The target is a KfrA N-terminal DNA-binding domain-containing protein from Noviherbaspirillum pedocola, possibly just one domain of it. The site is a mostly helical surface with adjoining loops, and the binder is an antibody Fv.

Target sequence: MDAATRAKRANIKKPTSMEDALMNRRRLQDMMEGAVLSDVQAACLLMEESGRPCGVRTLQHWLKGDASKVSNRCPDWAVLALEQGLKKRLPS

Starting design: VH: QVQLVQSGAEVKKPGSSVKVSCKASGYENVNFFANWVRQAPGQGLEWIGQIYDGFRRSNYNAKFQGRVTITVDKSTTTAYMELSSLRSEDTAVYFCAGYRYPLSEKPSMYWGQGTTVTVSS VL: DIQMTQSPSSLSASVGDRVTITCKASQDISYPLAWYQQKPGKAPKFLIYYAMNLDWGVPDRFSGSGSGTDFTLTISSLQPEDFATYFCQQALTIPRTFGQGTKLEIK

The predicted pose of the binder on its target:
């Protein structure tokens, strides 16, 4: 799935599948590790970039919670927002 | 099929430099996050540094700050680790390890085969 | 730097045994803790990230648990291919640091 398709999926209103959520969990964690972000720093960045509430507890559930539960599924928008927020903060 | 292929073994004199390459094959239209780790004979693992290609951000172990540079050539999908002012205690196997984020493949950490660097007078 | 201390340094076990390896961090690292497997003459293999998440393709007989300072890798039923050295690694701060390793040998 290319970046344009991923962005369109992030704007679709249906819930993230469990399989996609597990992929997103890994992508989110890898970005956090690569950018040396704590859970708190990542949650703050997500909230700033998306304008959506994102508490540390919510982020942690996305990263380790039971993904059969929809509320624990890491959504596509979180991956896109973290990626975009990090790009804005890094010198070109 | 993602593979990381490293450059061959090197024998160096103290005070010289070594540049180890790590070519990723099977990557397309994605960035990857590269880590460099070394293992001295009979020893554990030691992290040297990382580069996240998507943000062009490098982070180094302070032990190596000033002696190490980690870079990526996006056109060849190759990461490099250059270590200068070599000492005998730099004798080790040097590994690259990378994550990739393919749109159509499962993300995983891939490791190069290792590059033996021997520093002796 | 955050020190990672593994125990035991080595252990002997038989195929079919349940094995537990522990890793202790010198300070609270929350969840960013990885586990690696390394066989002689080979590069390490990534097993677990964020204390409990299996990497793709890792058999489910491997599991991880813990947070903060105390972490555990468990192999529920040893297979012949599991005899190797295991390392933990904290992924919270720079520099990334590894435990000294636990060598798992056949009994």
């Amino acid at each position: 799935m290319d970046a344009a398709t991923r962005a369109k999926r992030a704007n679709i209103k249906k819930p993230t599948s469990m399989e996609d959520a597990l992929m997103n969990r890994r992508r989110l964690q890898d970005m956090m590790e690569g950018a040396v972000l704590s859970d708190v720093q990542a949650a703050c960045l997500l909230m700033e970039e998306s304008g959506r509430p994102c508490g540390v507890r919510t982020l942690q559930h996305w990263l380790k919670g039971d993904a059969s539960k929809v509320s624990n599924r890491c959504p596509d928008w979180a991956v896109l927002a973290l990626e975009q927020g990090l790009k804005k903060r890094l010198p070109s | 099929q993602v593979q990381l292929v490293q450059s061959g073994a090197e024998v160096k004199k103290p005070g010289s430099s070594v540049k180890v390459s790590c070519k990723a094959s099977g990557y397309e239209n994605v960035n990857f996050f590269a880590n460099w780790v070394r293992q001295a004979p009979g020893q554990g693992l030691e992290w040297i540094g990382q580069i996240y290609d998507g943000f062009r951000r490098s982070n180094y172990n302070a032990k190596f700050q000033g002696r190490v540079t980690i870079t990526v050539d996006k056109s060849t999908t190759t990461a490099y680790m250059e270590l200068s002012s070599l000492r005998s205690e730099d004798t080790a196997v040097y590994f690259c390890a990378g994550y990739r984020y393919p749109l159509s493949e499962k993300p995983s950490m891939y490791w190069g085969q290792g590059t033996t660097v021997t520093v002796s007078s | 730097d955050i020190q990672m201390t593994q125990s035991p340094s080595s252990l002997s076990a038989s195929v079919g045994d349940r094995v537990t390896i522990t890793c202790k961090a010198s300070q609270d690292i929350s969840y960013p803790l990885a586990w690696y497997q390394q066989k002689p003459g080979k590069a390490p293999k990534f097993l677990i990230y964020y204390a409990m998440n299996l990497d793709w393709g890792v058999p489910d007989r491997f599991s991880g648990s813990g947070s903060g300072t105390d972490f555990t890798l468990t192999i529920s039923s040893l297979q012949p291919e599991d005899f190797a050295t295991y390392f933990c690694q904290q992924a919270l701060t720079i520099p990334r640091t590894f435990g000294q390793g636990t060598k798992l040998e056949i009994k």

Numbering runs sequentially along each chain, not by an antibody scheme. One target helix presents M23, R26, R27, D30, E33 and G34 to the binder. The light chain also reaches target V36, S38, D39, L63 and K64, while the heavy chain extends to L86, K87 and L90. All structures and effects on binding here are computed, so treat them as plausible guesses rather than measurements.

The first trial, heavy-chain Q50Y in CDR-H2, is predicted to impair binding severely. The glutamine hydrogen-bonds to the backbone of target G34, whereas the tyrosine variant cannot be placed reliably on the target. A large, rigid ring probably cannot reproduce that close polar contact.

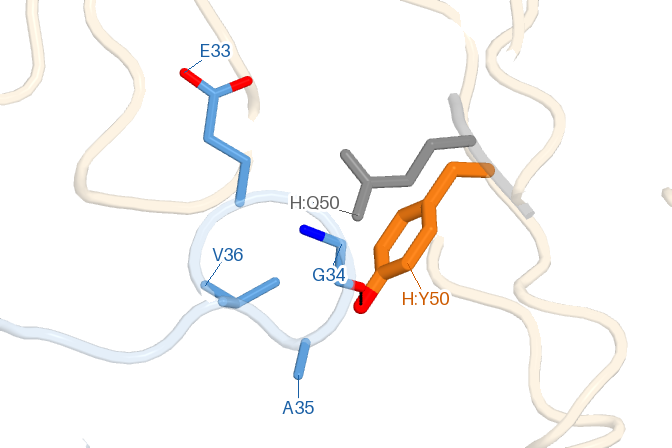
Heavy-chain Q50Y near target E33, G34, A35 and V36, with the old side chain gray, the new one orange and target residues blue. The close-ups each come from a single predicted structure, whose polar contacts are dashed; the text goes by what most predictions agree on, which may be fewer bonds.

With heavy-chain F55Y, also in CDR-H2, the modelled interface improves. Both rings rest against target L86, K87 and L90. Elsewhere, heavy-chain P107 gains contact with target R27, and heavy-chain Y99 loses contact with R26. The hydroxyl may suit a partly exposed position, though the local contacts show no clear cause. This becomes the best design so far.

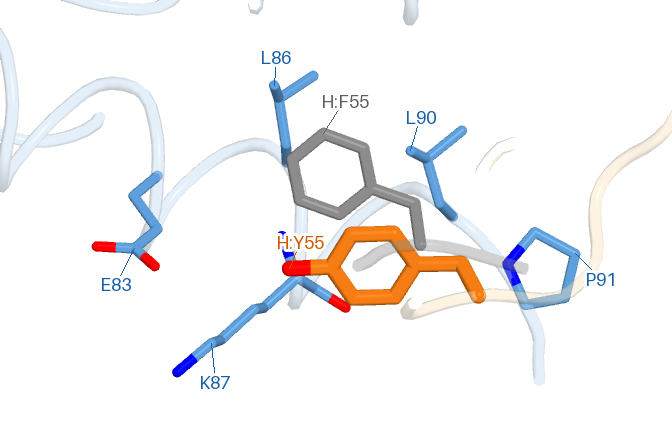
Heavy-chain F55Y beside target L86, K87 and L90.

Light-chain L92I in CDR-L3 is predicted to impair binding. Leucine lies against target S38, but isoleucine finds no lasting contact, perhaps because branching nearer the backbone changes its reach. A new hydrogen bond from heavy-chain Y99 to the target D30 backbone does not make up the difference.

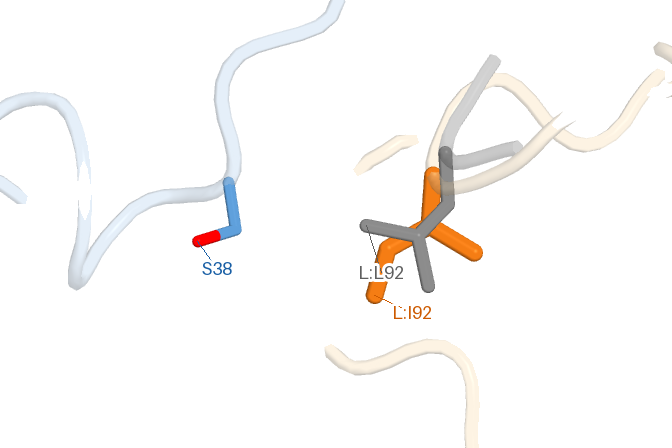
Light-chain L92I with target S38.

Next comes heavy-chain P107I in CDR-H3, and the modelled interface deteriorates. Proline nestles against target M23, R26 and R27, while isoleucine keeps only R26. Heavy-chain Y99 trades its hydrogen bond to target E33 for contacts with R26, and heavy-chain Y101 loses R27. The proline ring may therefore help position its neighbours too.

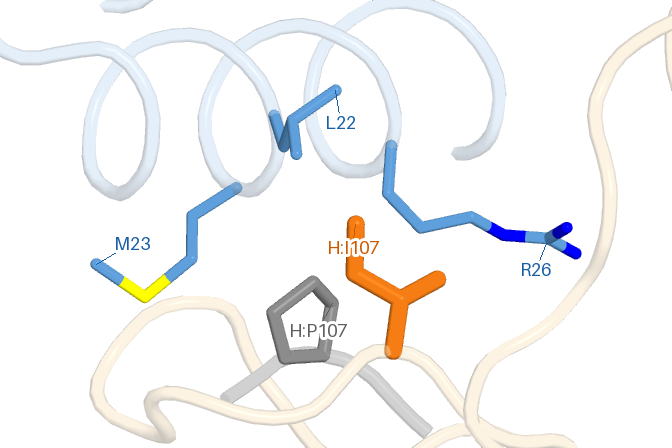
Heavy-chain P107I near target L22, M23 and R26, with the old binder overlaid on the new pose.

At the same position, heavy-chain P107G is predicted to impair binding greatly. Glycine maintains none of proline's contacts, although heavy-chain L103 now meets target R26. Removing the ring likely costs both packing surface and loop rigidity.

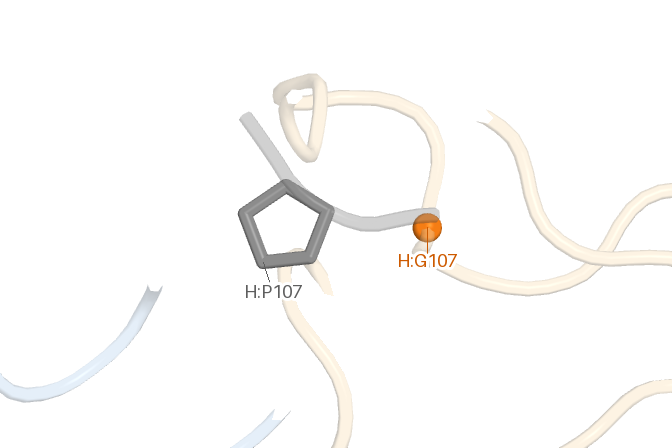
Heavy-chain P107G, with the old binder overlaid on the new pose and no target residue near enough to draw.

One residue earlier, heavy-chain K106D makes the modelled interface deteriorate sharply. The lysine only grazes target M23, yet with aspartate no dependable binding arrangement emerges. So faint a contact does not explain the loss. Reversing the charge might disturb the conformation or electrostatics of CDR-H3.

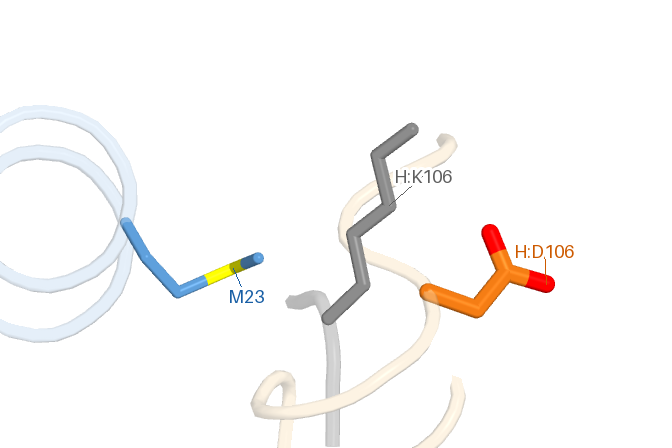
Heavy-chain K106D with target M23.

Back in CDR-H2, heavy-chain Y55E is predicted to impair binding strongly. Tyrosine's packing with target L86, K87 and L90 gives way to an uncertain placement of the antibody. Glutamate could in principle pair with K87, but holding a charge beside the leucines is plausibly too costly.

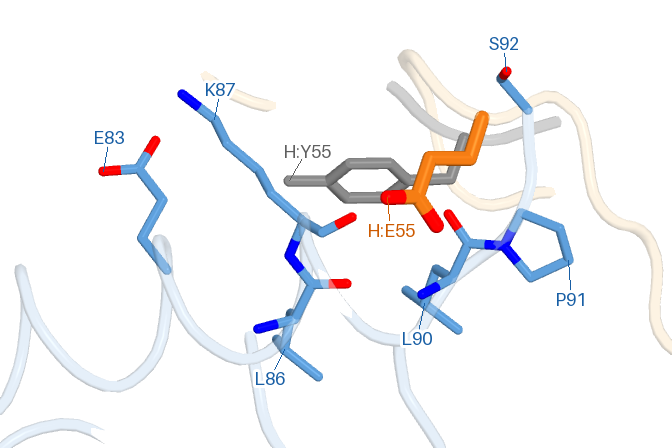
Heavy-chain Y55E overlaid on the earlier design's pose, near target E83, L86, K87 and L90.

With heavy-chain F33S in CDR-H1, the modelled interface deteriorates badly. Phenylalanine covers target G34, whereas serine merely brushes D30. The hydrogen bonds from heavy-chain Q50 and Y99 to target G34 and E33 disappear, as does the contact of heavy-chain P107 with R27. Glycine leaves an open patch on a helix, which a small polar side chain probably covers poorly.

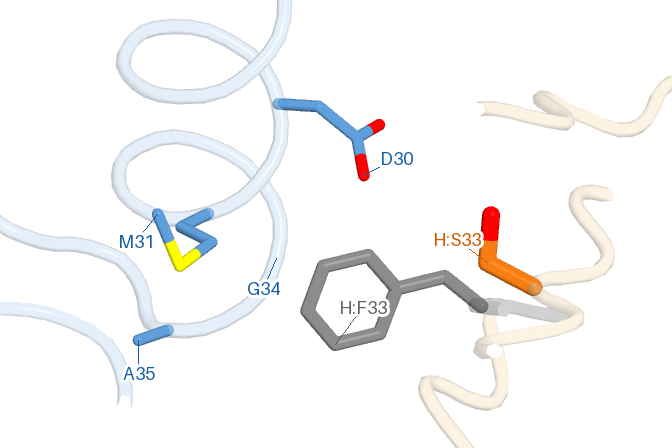
Heavy-chain F33S facing target D30, M31, G34 and A35.

Heavy-chain Y99N in CDR-H3 leaves predicted binding about the same. Tyrosine lies against target D30 and E33 and hydrogen-bonds to E33, while asparagine hydrogen-bonds to D30. That bond may offset the lost packing, which extends to heavy-chain Y55 with target K87 and heavy-chain Y101 and P107 with R27. The best design so far keeps tyrosine.

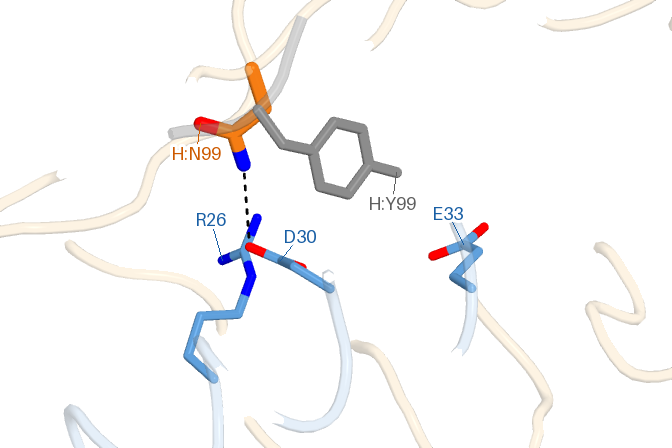
Heavy-chain Y99N among target R26, D30 and E33.

The replacement heavy-chain P107Y is predicted to impair binding severely. Despite its size, tyrosine only skims target R26 and D30, in place of proline's fit against M23, R26 and R27. Heavy-chain Y101 also stops packing against D30. Shape seems to matter more here than bulk.

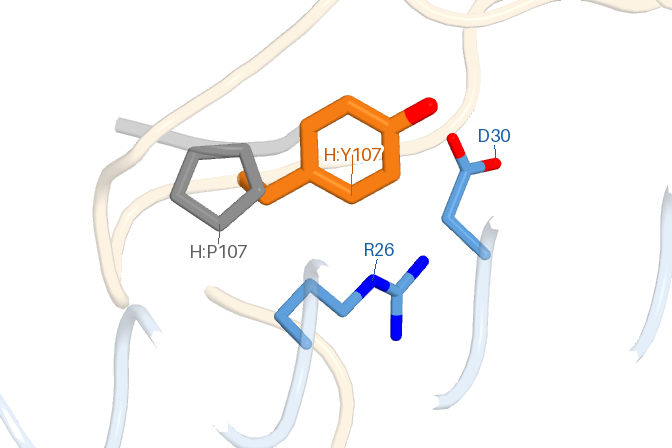
Heavy-chain P107Y near target R26 and D30, with the old binder overlaid on the new pose.

Heavy-chain R57L in CDR-H2 causes the modelled interface to deteriorate greatly. Arginine lies along target L90, which leucine hardly reaches. Pairing leucines sounds attractive, but arginine's longer chain may supply the packing while its charged tip stays in water.

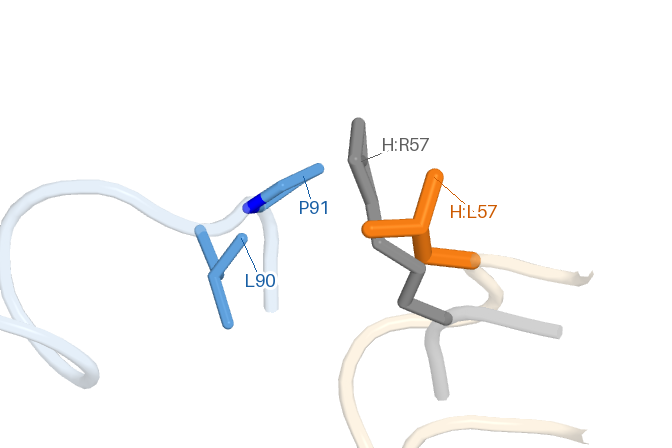
Heavy-chain R57L beside target L90 and P91.

In CDR-L2, light-chain D55S is predicted to impair binding. Aspartate forms a salt bridge with target R26, and neutral serine holds no stable contact. The antibody shifts, with heavy-chain Y55 losing target K87 and L90 and heavy-chain Y101 losing R27. This suggests that the charge pair helps anchor the complex.

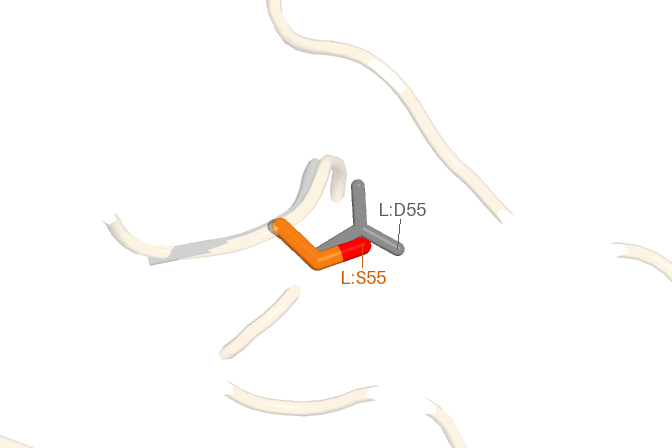
Light-chain D55S, with the old binder overlaid on the new pose and no target residue near enough to draw.

With light-chain D55G, the modelled interface deteriorates sharply. The salt bridge is gone again, glycine offers no contact in its place, and heavy-chain Y101 loses target R27. Light-chain Y50 gains packing with target Q29 and light-chain N53 a hydrogen bond to R25, but these do not compensate. Extra backbone flexibility may be why glycine fares worse than serine.

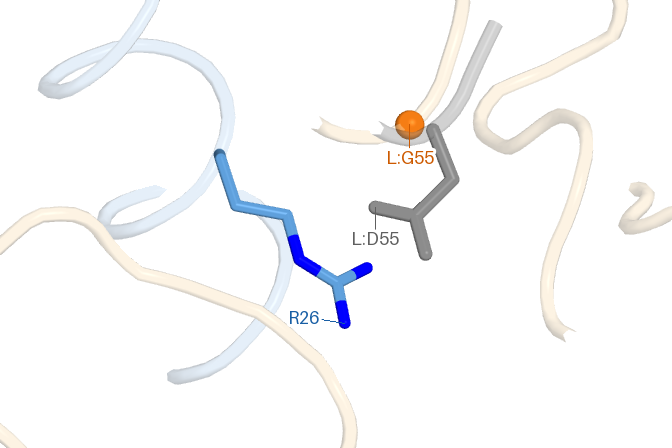
Light-chain D55G with target R26.

Heavy-chain F33V leaves predicted binding essentially unchanged. Valine covers target G34 as phenylalanine does, although heavy-chain Y101 loses R27. Set beside the serine result, this suggests the position needs a nonpolar surface but not necessarily a ring. The replacement is not carried forward.

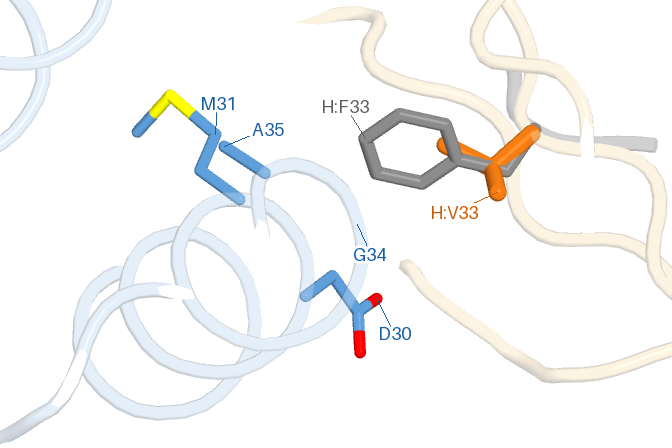
Heavy-chain F33V facing target D30, M31, G34 and A35.

Heavy-chain Y55A is predicted to improve binding. Alanine gives up tyrosine's packing with target L86, K87 and L90 and makes only glancing contact with L90 and P91, so the local contacts do not explain the gain. A small neutral residue might let the surrounding loops settle better, without the charge that glutamate brings. This becomes the best design so far.

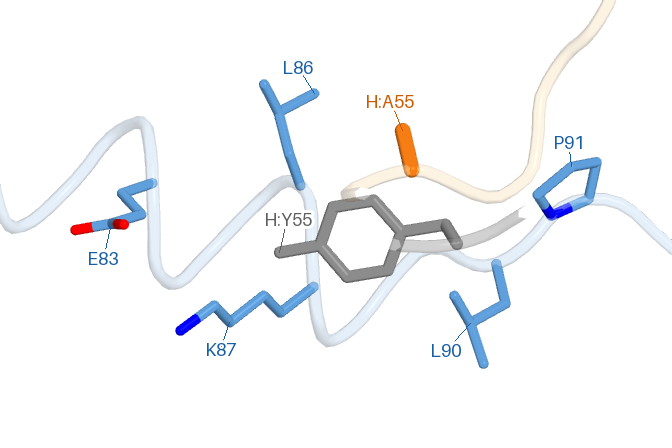
Heavy-chain Y55A beside target L86, K87, L90 and P91.

On that background, light-chain N53I in CDR-L2 is predicted to impair binding severely. Asparagine hydrogen-bonds to the backbone of target L63, while the isoleucine variant has no trustworthy placement. The likely reason is that a hydrocarbon side chain cannot make that bond.

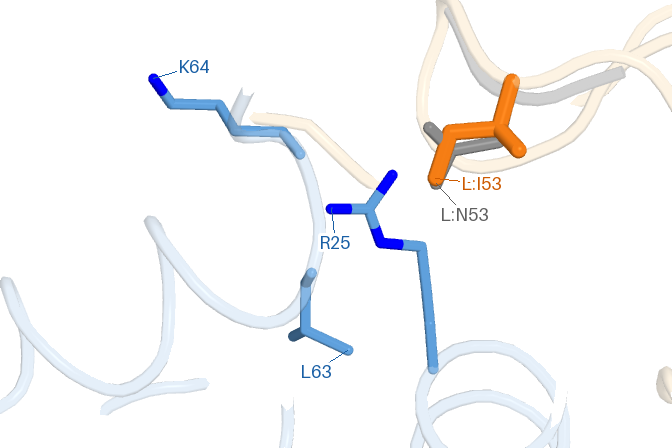
Light-chain N53I overlaid on the earlier design's pose, near target R25, L63 and K64.

The best design overall differs from the start only by heavy-chain F55A, reached through tyrosine. It is predicted to bind far better than the starting antibody, and its interface is modelled with confidence.

Final design: VH: QVQLVQSGAEVKKPGSSVKVSCKASGYENVNFFANWVRQAPGQGLEWIGQIYDGARRSNYNAKFQGRVTITVDKSTTTAYMELSSLRSEDTAVYFCAGYRYPLSEKPSMYWGQGTTVTVSS VL: DIQMTQSPSSLSASVGDRVTITCKASQDISYPLAWYQQKPGKAPKFLIYYAMNLDWGVPDRFSGSGSGTDFTLTISSLQPEDFATYFCQQALTIPRTFGQGTKLEIK

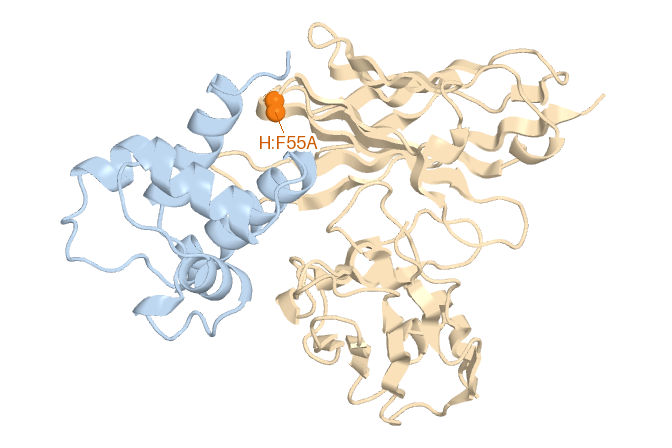
The whole final complex, with the target pale blue, the binder pale orange and the side chain changed by heavy-chain F55A as orange spheres.

In this model, the backbones of heavy-chain P102, L103 and E105 hydrogen-bond to target R27. Heavy-chain N31 hydrogen-bonds to target E83, heavy-chain Y52 extends its packing to A35 and L86, and heavy-chain R56 takes over from R57 against L90. Light-chain W56 meets target L22 and M23. None of these contacts is tested on its own.

For this target, the predictions favor an acidic residue at light-chain 55 opposite target R26, and proline at heavy-chain 107 against M23, R26 and R27. They also favor amide side chains at heavy-chain 50 and light-chain 53, bonding to the target backbone at G34 and L63. Heavy-chain 33 needs nonpolar cover for G34, from phenylalanine or valine, and heavy-chain 99 accepts tyrosine or asparagine as a hydrogen-bond partner for target E33 or D30. At heavy-chain 55, small neutral alanine does best of the residues tried.

The predictions argue for keeping heavy-chain K106 and R57 and light-chain L92, even though their contacts look modest. They argue against acidic residues at heavy-chain 55 or 106, glycine in place of the proline or the salt bridge, and bulky or greasy replacements for the amides that bond to the target backbone.